The target was a DUF4375 domain-containing protein from Bacteroidota.

Target sequence: MKKPAIDSLLNSNDTDSAANELYHYILDLCSHGDQLSRLTEPQRNFFYIQELQRGAYDRDFRHYFNNPSGRFAHEALAALDMIGAEMTAGIVSFAMSCFPNERVPKDDEERRRQLEDMNKADNDVLRRMTQTLYERPEDLNELCMEYVRENTGDF

Starting minibinder: RRRRRRVRRLLIRLWRLKRAGDDDFEEVFEEFDPEDFDYIYELLKLIDSELYSRLSERLAEAFERRR

Here is the predicted structure of the unmutated complex.
């Protein structure tokens, strides 16, 4: 996929479309998360947040954790702090607290097993944190594109 | 940013203790730094508005005494 013109993305009136276009370039560049070493650190932070949004916000936290995107949960949390999304970081940290020791496994099979083992109380927490995320305490695409503007040379 | 992570861990601990009916949850208030007051209130209000309503006066008093 061709690298998008960063200046055009930053000047776009449609922030969601700009973030989506940049995400698909980065997704292809890192082989859908399998080759993160091909990304700069700011590109990785952008990628982690975009994966979180597509899993948790567009679907729910259970979907996010049940799919390969969930292996990056801890990195996504750190990236949210990096871009100033502190309320979203709070929501994600509460969702992650449902895992034993508040540790989300990177191994897909182990993470799915821990999800399946969650009791009703923990499942209620996941559902509740998903509903809280839907309240959109921060505009993640706006924060992500501002982060890109602050780090243009790395994108 | 490290500060925010510590605050979130403390708040998760508080929240879990309260949900379990454990009276020790009030002792967690003493571990919060008054500098984090705005973040604690806004996050708690977002995450659990019922708990926020029941504890907001207590949190304010604890932060004033710890100032």
């Amino acid at each position: 996929m061709k690298k998008p013109a960063i200046d055009s993305l930053l000047n776009s009136n449609d922030t969601d479309s700009a973030a989506n276009e940049l995400y698909h370039y980065i997704l292809d560049l890192c082989s859908h998360g399998d080759q993160l070493s091909r990304l700069t650190e700011p590109q990785r932070n952008f990628f982690y947040i975009q994966e979180l949004q597509r899993g948790a916000y567009d679907r729910d936290f259970r979907h996010y954790f049940n799919n390969p995107s969930g292996r990056f949960a801890h990195e996504a949390l750190a990236a949210l702090d990096m871009i100033g999304a502190e309320m979203t970081a709070g929501i994600v940290s509460f969702a992650m607290s449902c895992f034993p020791n508040e540790r989300v496994p990177k191994d897909d099979e182990e993470r799915r097993r821990q999800l399946e083992d969650m009791n009703k109380a923990d499942n209620d927490v996941l559902r509740r944190m998903t509903q809280t995320l839907y309240e959109r305490p921060e505009d993640l695409n706006e924060l992500c594109m501002e982060y890109v503007r602050e780090n243009t040379g790395d994108f | 940013r490290r500060r925010r992570r510590r605050v979130r861990r403390l708040l998760i601990r508080l929240w879990r203790l309260k949900r379990a009916g454990d009276d020790d949850f009030e002792e967690v208030f003493e571990e919060f730094d008054p500098e984090d007051f705005d973040y604690i209130y806004e996050l708690l209000k977002l995450i659990d508005s019922e708990l926020y309503s029941r504890l907001s006066e207590r949190l304010a008093e604890a932060f004033e005494r710890r100032r």

Nothing here was measured; all structures and effects on binding came from computational prediction.

The first mutant carried R16->S and Y39->T. In the starting design, which was the initial reference, R16 hydrogen-bonded to target S97, while Y39 lay against target E86 and M87 and hydrogen-bonded to the E86 backbone. Computed binding went down sharply. Neither new residue kept a stable contact, probably because both were too short to reach the target.

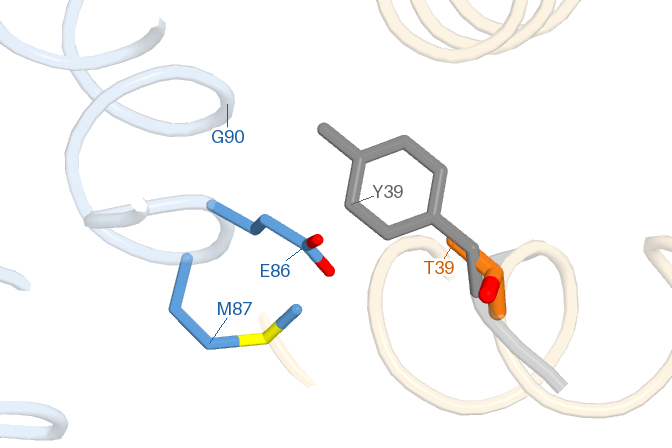
Y39->T near target E86, M87 and G90, with the old side chain in gray, the new one in orange and target residues in blue. In every panel, a dashed line is a polar contact in that particular model; only those that persist from model to model count as bonds in the text.

R4->E and L46->I replaced an arginine salt-bridged to target E86 and a leucine nestled among target M87, I91, T132 and P137. This mutant was a poorer predicted binder than the reference. E4 sat near the acidic target residues D81 and E86, and I46 lost P137 while gaining a backbone hydrogen bond to T132. A poorer fit of the β-branched isoleucine may have contributed.

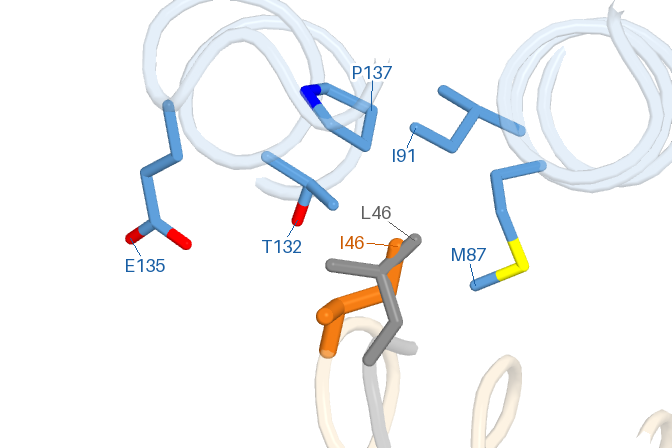
L46->I among target M87, I91, T132 and P137.

L11->H was paired with R19->Y in binder helix 1, where L11 touched target F94 and R19 lay near the like-charged target R128. The pair was predicted to bind far worse. The binder could not be placed reliably, so no new contacts could explain the result, although a polar histidine might be ill suited to packing on F94.

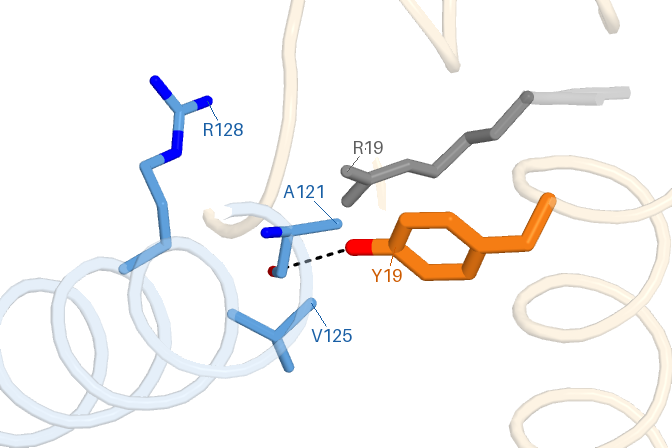
R19->Y with target A121, V125 and R128.

In the R8->M, Y39->F mutant, both original residues had polar partners: R8 formed a salt bridge with target D81 while lying over A89 and G90, and Y39 bonded to the target E86 backbone. Computed binding fell steeply. M8 contacted target G90, S93 and F94, and F39 retained the tyrosine's packing, but both polar links were gone. Nonpolar contact apparently could not make up for them.

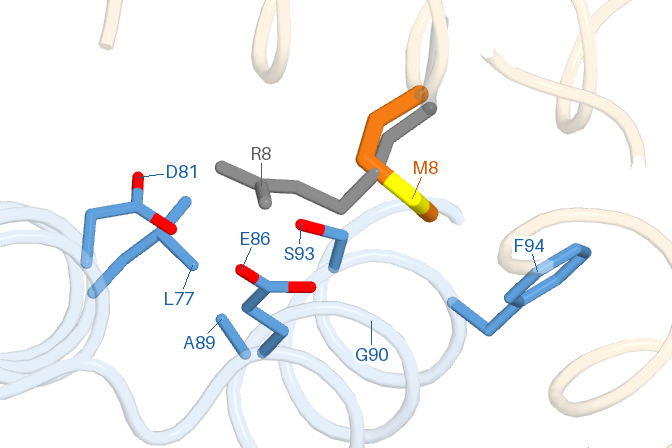
R8->M with target D81, A89, G90, S93 and F94.

L43->T and L46->P altered two leucines in binder helix 3, the first resting on target M87 and G90, the second on M87, I91, T132 and P137. The result was a much poorer predicted binder. T43 only grazed the target, and P46 kept M87 alone. Lost hydrophobic packing was the likely cause, and proline may also have strained the helix.

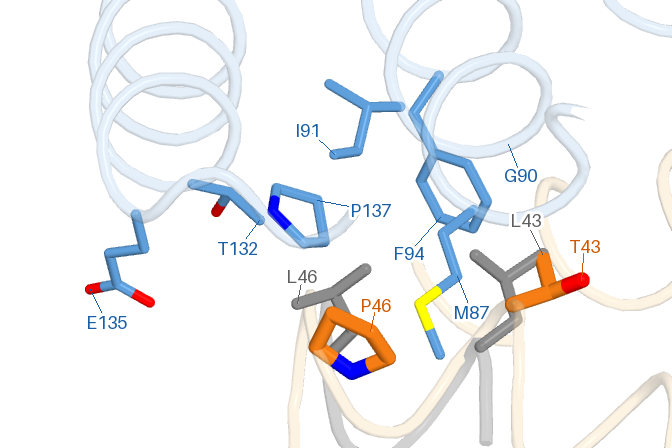
L43->T and L46->P facing target M87, G90, I91 and T132.

R5->Y and R8->F placed two aromatic rings in helix 1. R5 had no persistent contact, whereas R8 reached target D81, A89 and G90. The mutant was predicted to bind much worse. The binder shifted, with Y5 on target A89 and F8 against M87, G90, I91 and F94. Accommodating the rings may have displaced it, at the cost of the salt bridges to target D81 and E86.

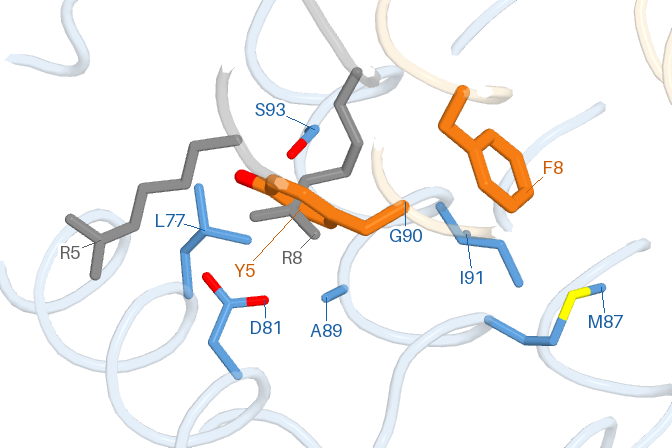
R5->Y and R8->F near target D81, M87, A89, G90 and I91.

I12->R changed a residue packed against target S93, F94 and S97, and L46->A trimmed the leucine beside target M87, I91, T132 and P137. Computed binding went down. R12 kept F94, hydrogen-bonded to S93 and formed a salt bridge with target E102, but A46 made only a backbone hydrogen bond to T132. The added polar contacts may have been too little to offset the missing leucine.

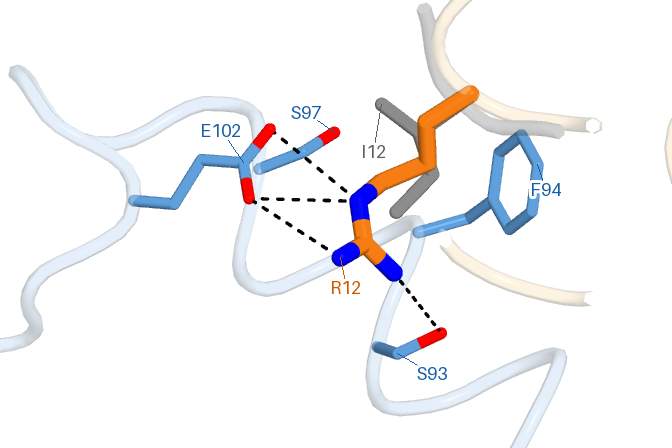
I12->R beside target S93, F94, S97 and E102.

Y39->V and D48->A replaced the tyrosine on target E86 and M87 and a loop aspartate salt-bridged to target R128. This was a far poorer predicted binder, with no dependable binding geometry. Valine cannot supply the tyrosine's hydroxyl, nor alanine the charge, but their separate effects were unresolved.

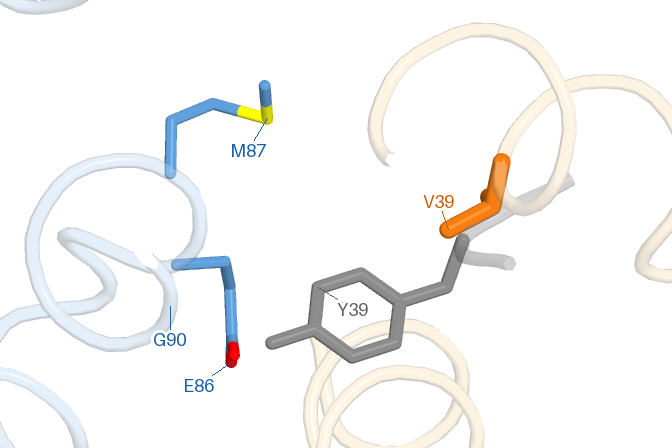
Y39->V with target E86, M87 and G90.

R4->L and Y39->H both affected partners of target E86, which R4 held by a salt bridge and Y39 by a hydrogen bond to its backbone. The mutant was predicted to bind worse. L4 still touched E86, whereas H39 merely brushed it and the neighbouring M87. The smaller ring probably lacked the reach of tyrosine.

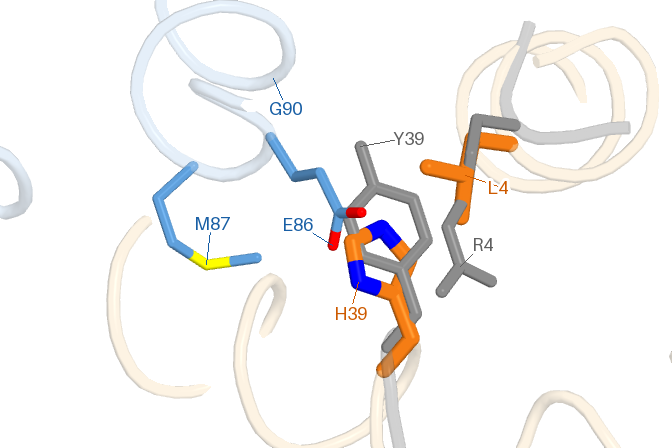
R4->L and Y39->H around target E86, M87 and G90.

R8->M was next combined with I47->K. R8 had paired with target D81, and I47 had occupied the hydrophobic patch of target I91, F94 and M129. Computed binding dropped greatly. The binder adopted a different pose, with K47 salt-bridged to target D122 and M8 skimming target R128, M129 and T132. The cost of burying a charge in that patch could have favored the rearrangement.

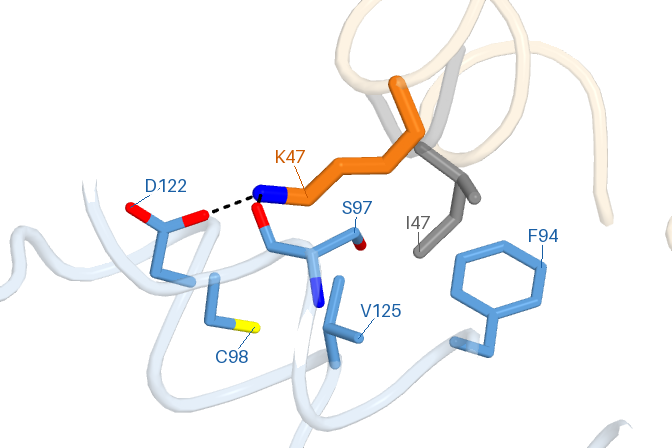
I47->K with target F94, S97 and D122, shown with the reference superimposed on the mutant.

R1->E and E42->I changed the binder's first residue, which hydrogen-bonded to the backbone of target D81, and a glutamate lying on target M87. They gave a poorer predicted binder. E1 made only faint contact with target D81 and M82; I42 stayed on M87, but binder Y39 lost its contact there. Either an acid near D81 or altered packing around M87 might have been responsible.

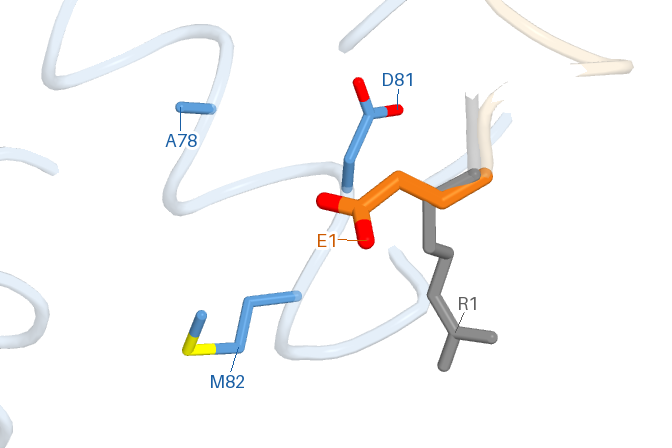
R1->E near target A78, D81 and M82.

L43->W and I47->L reshaped the hydrophobic face of helix 3, where L43 met target M87 and G90, and I47 met target I91, F94 and M129. The mutant was predicted to bind far worse. W43 extended its contacts to I91 and F94, while L47 lost I91 and gained a backbone hydrogen bond to target R128. These contacts did not readily explain so large a loss, though the tryptophan may have crowded the interface.

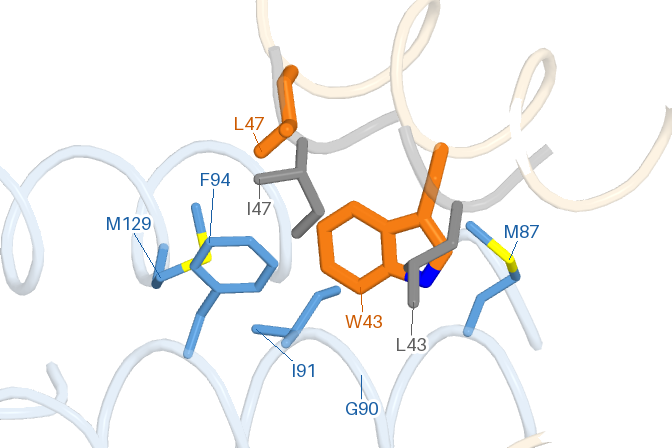
L43->W and I47->L against target M87, G90, I91, F94 and M129.

R4->E was then tested with R16->Y, at positions that had supplied a salt bridge to target E86 and hydrogen bonds to target S97, respectively. Computed binding went down by a wide margin. The complex was too uncertain for contacts to be assigned; one possibility was that tyrosine could not reproduce the arginine's bonding at S97.

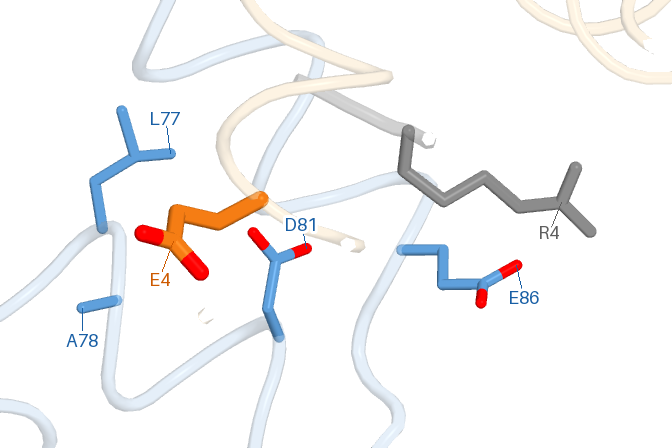
R4->E near target D81 and E86, with the mutant overlaid on the reference pose.

W15->H and I47->V introduced smaller side chains where W15 covered target F94 and V125 and I47 touched target I91, F94 and M129. The mutant was predicted to bind better and became the reference. H15 kept F94, and V47 kept all three partners while adding a backbone hydrogen bond to target R128. Binder R19 exchanged its position near R128 for packing on target A121 and a salt bridge with target D122. Reduced bulk may have let the binder settle more favorably, although neither mutation was tested alone.

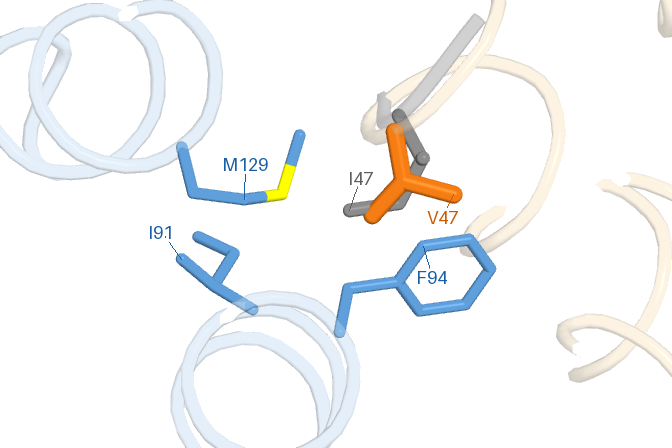
I47->V against target I91, F94 and M129.

On this background, E35->D altered a loop residue with no lasting target contact, and E42->R reversed a charge beside target M87. Computed binding went up, and both mutations were carried into the reference. D35 stayed off the interface and R42 still lay on M87, so the contacts left the gain unexplained. A positive charge may have better suited the surroundings of target E86.

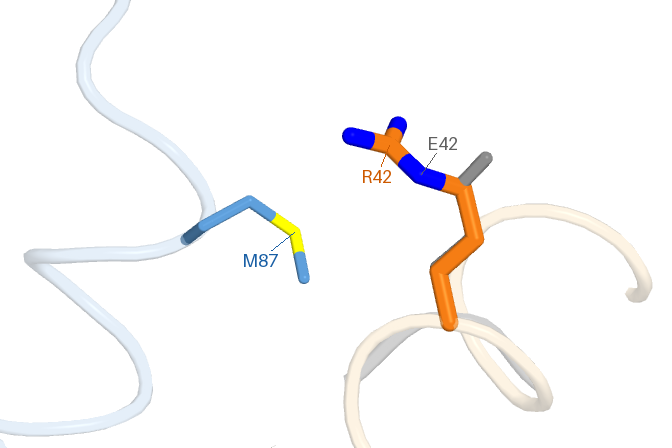
E42->R beside target M87.

R9->K and R16->K exchanged two arginines for lysines. R9 had no regular partner on the target, while R16 now bonded to the backbone of target S97 and formed a salt bridge with target E102. Computed binding was essentially unchanged, and the reference was retained. K9 remained free and K16 preserved both polar links, suggesting that either long, basic side chain could serve.

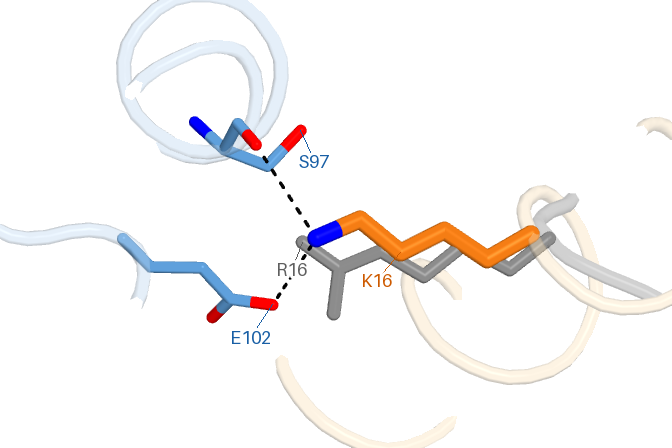
R16->K with target S97 and E102.

R3->S in helix 1 and S56->K in helix 4 involved two residues that did not consistently touch the target. The mutant was a much poorer predicted binder. K56 made no stable contact, but the binder shifted: S3 met target E86, binder R4 switched from E86 to target D81, and binder R8 lost its D81 salt bridge. The effect therefore seemed indirect, arising from rearranged charge pairs.

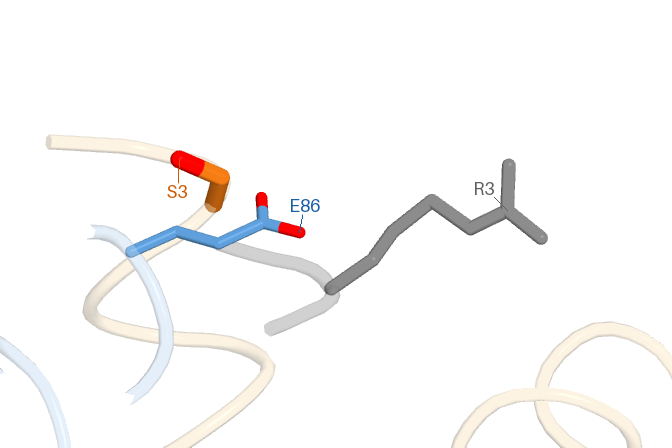
R3->S beside target E86, with the reference superimposed on the mutant.

I12->L and L43->A changed the isoleucine on target S93, F94 and S97 and the leucine on target M87 and G90. The mutant was predicted to bind much worse, and no trustworthy placement emerged. Alanine may have left a gap over G90, which has no side chain to fill it, although the altered branching at binder position 12 could also have mattered.

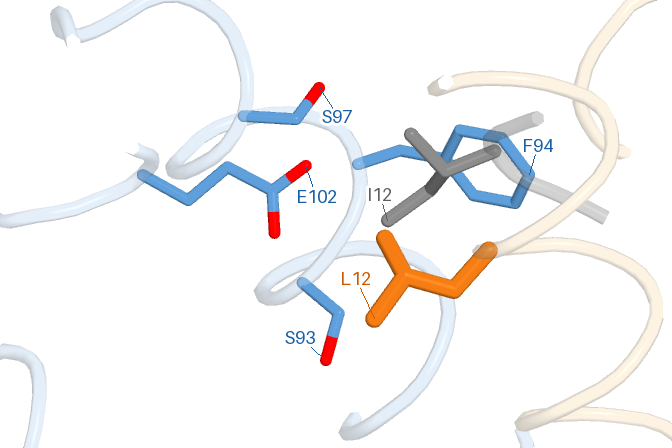
I12->L with target S93, F94, S97 and E102.

R1->K was combined with R4->E. In the reference, R1 rested on target D81 and M82, and R4 formed its salt bridge with target E86. Computed binding stayed about level, and the mutations were not kept. K1 had no persistent contact, and E4 still touched E86 despite their like charges. These two arginines thus appeared dispensable in this background, hinting that the earlier R4->E mutants had suffered mainly from their accompanying mutations.

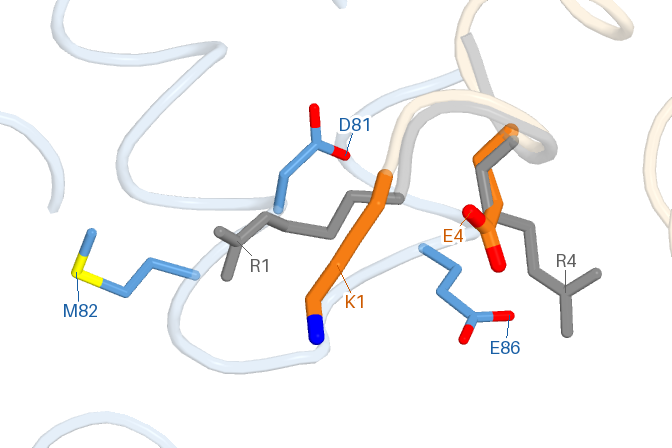
R1->K and R4->E near target D81, M82 and E86.

The best design overall carried W15->H, E35->D, E42->R and I47->V. It was a better predicted binder than the starting design, and its interface was modelled with confidence.

Final sequence: RRRRRRVRRLLIRLHRLKRAGDDDFEEVFEEFDPDDFDYIYRLLKLVDSELYSRLSERLAEAFERRR

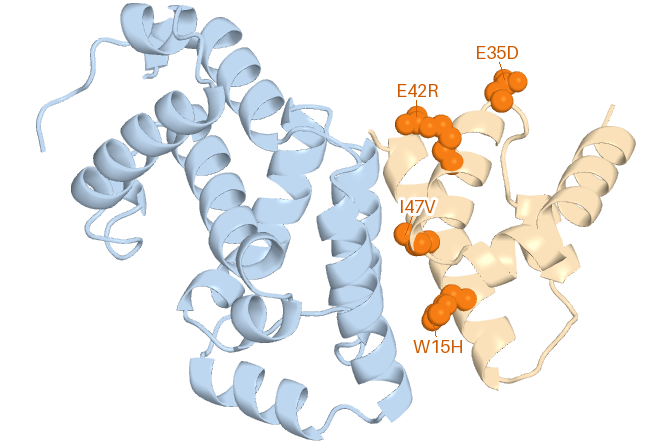
The whole final complex, with the target in pale blue, the binder in pale orange and side chains that differ from the start as orange spheres.

Taken together, the predictions favored medium-sized hydrophobic side chains at the centre of the interface: binder L11 and I12 on target F94, and binder L43, L46 and V47 across target M87, G90, I91, F94 and M129. Histidine at binder position 15 and valine at 47 were preferred as a pair. Around this centre, they favored tyrosine at binder position 39 for the target E86 backbone, arginine at 8 for target D81, arginine or lysine at 16 for target S97 and E102, and arginine at 19 for target D122. Binder R42, introduced with D35, was also favored, while positions 1 and 4 appeared more tolerant.

Because mutations came in pairs, these individual roles remained inferences. The predictions argued against polar residues at binder positions 11, 43 and 47, alanine or proline in place of the leucines at 43 and 46, tryptophan at 43, and replacements that removed the polar contacts of R8, R16 or Y39.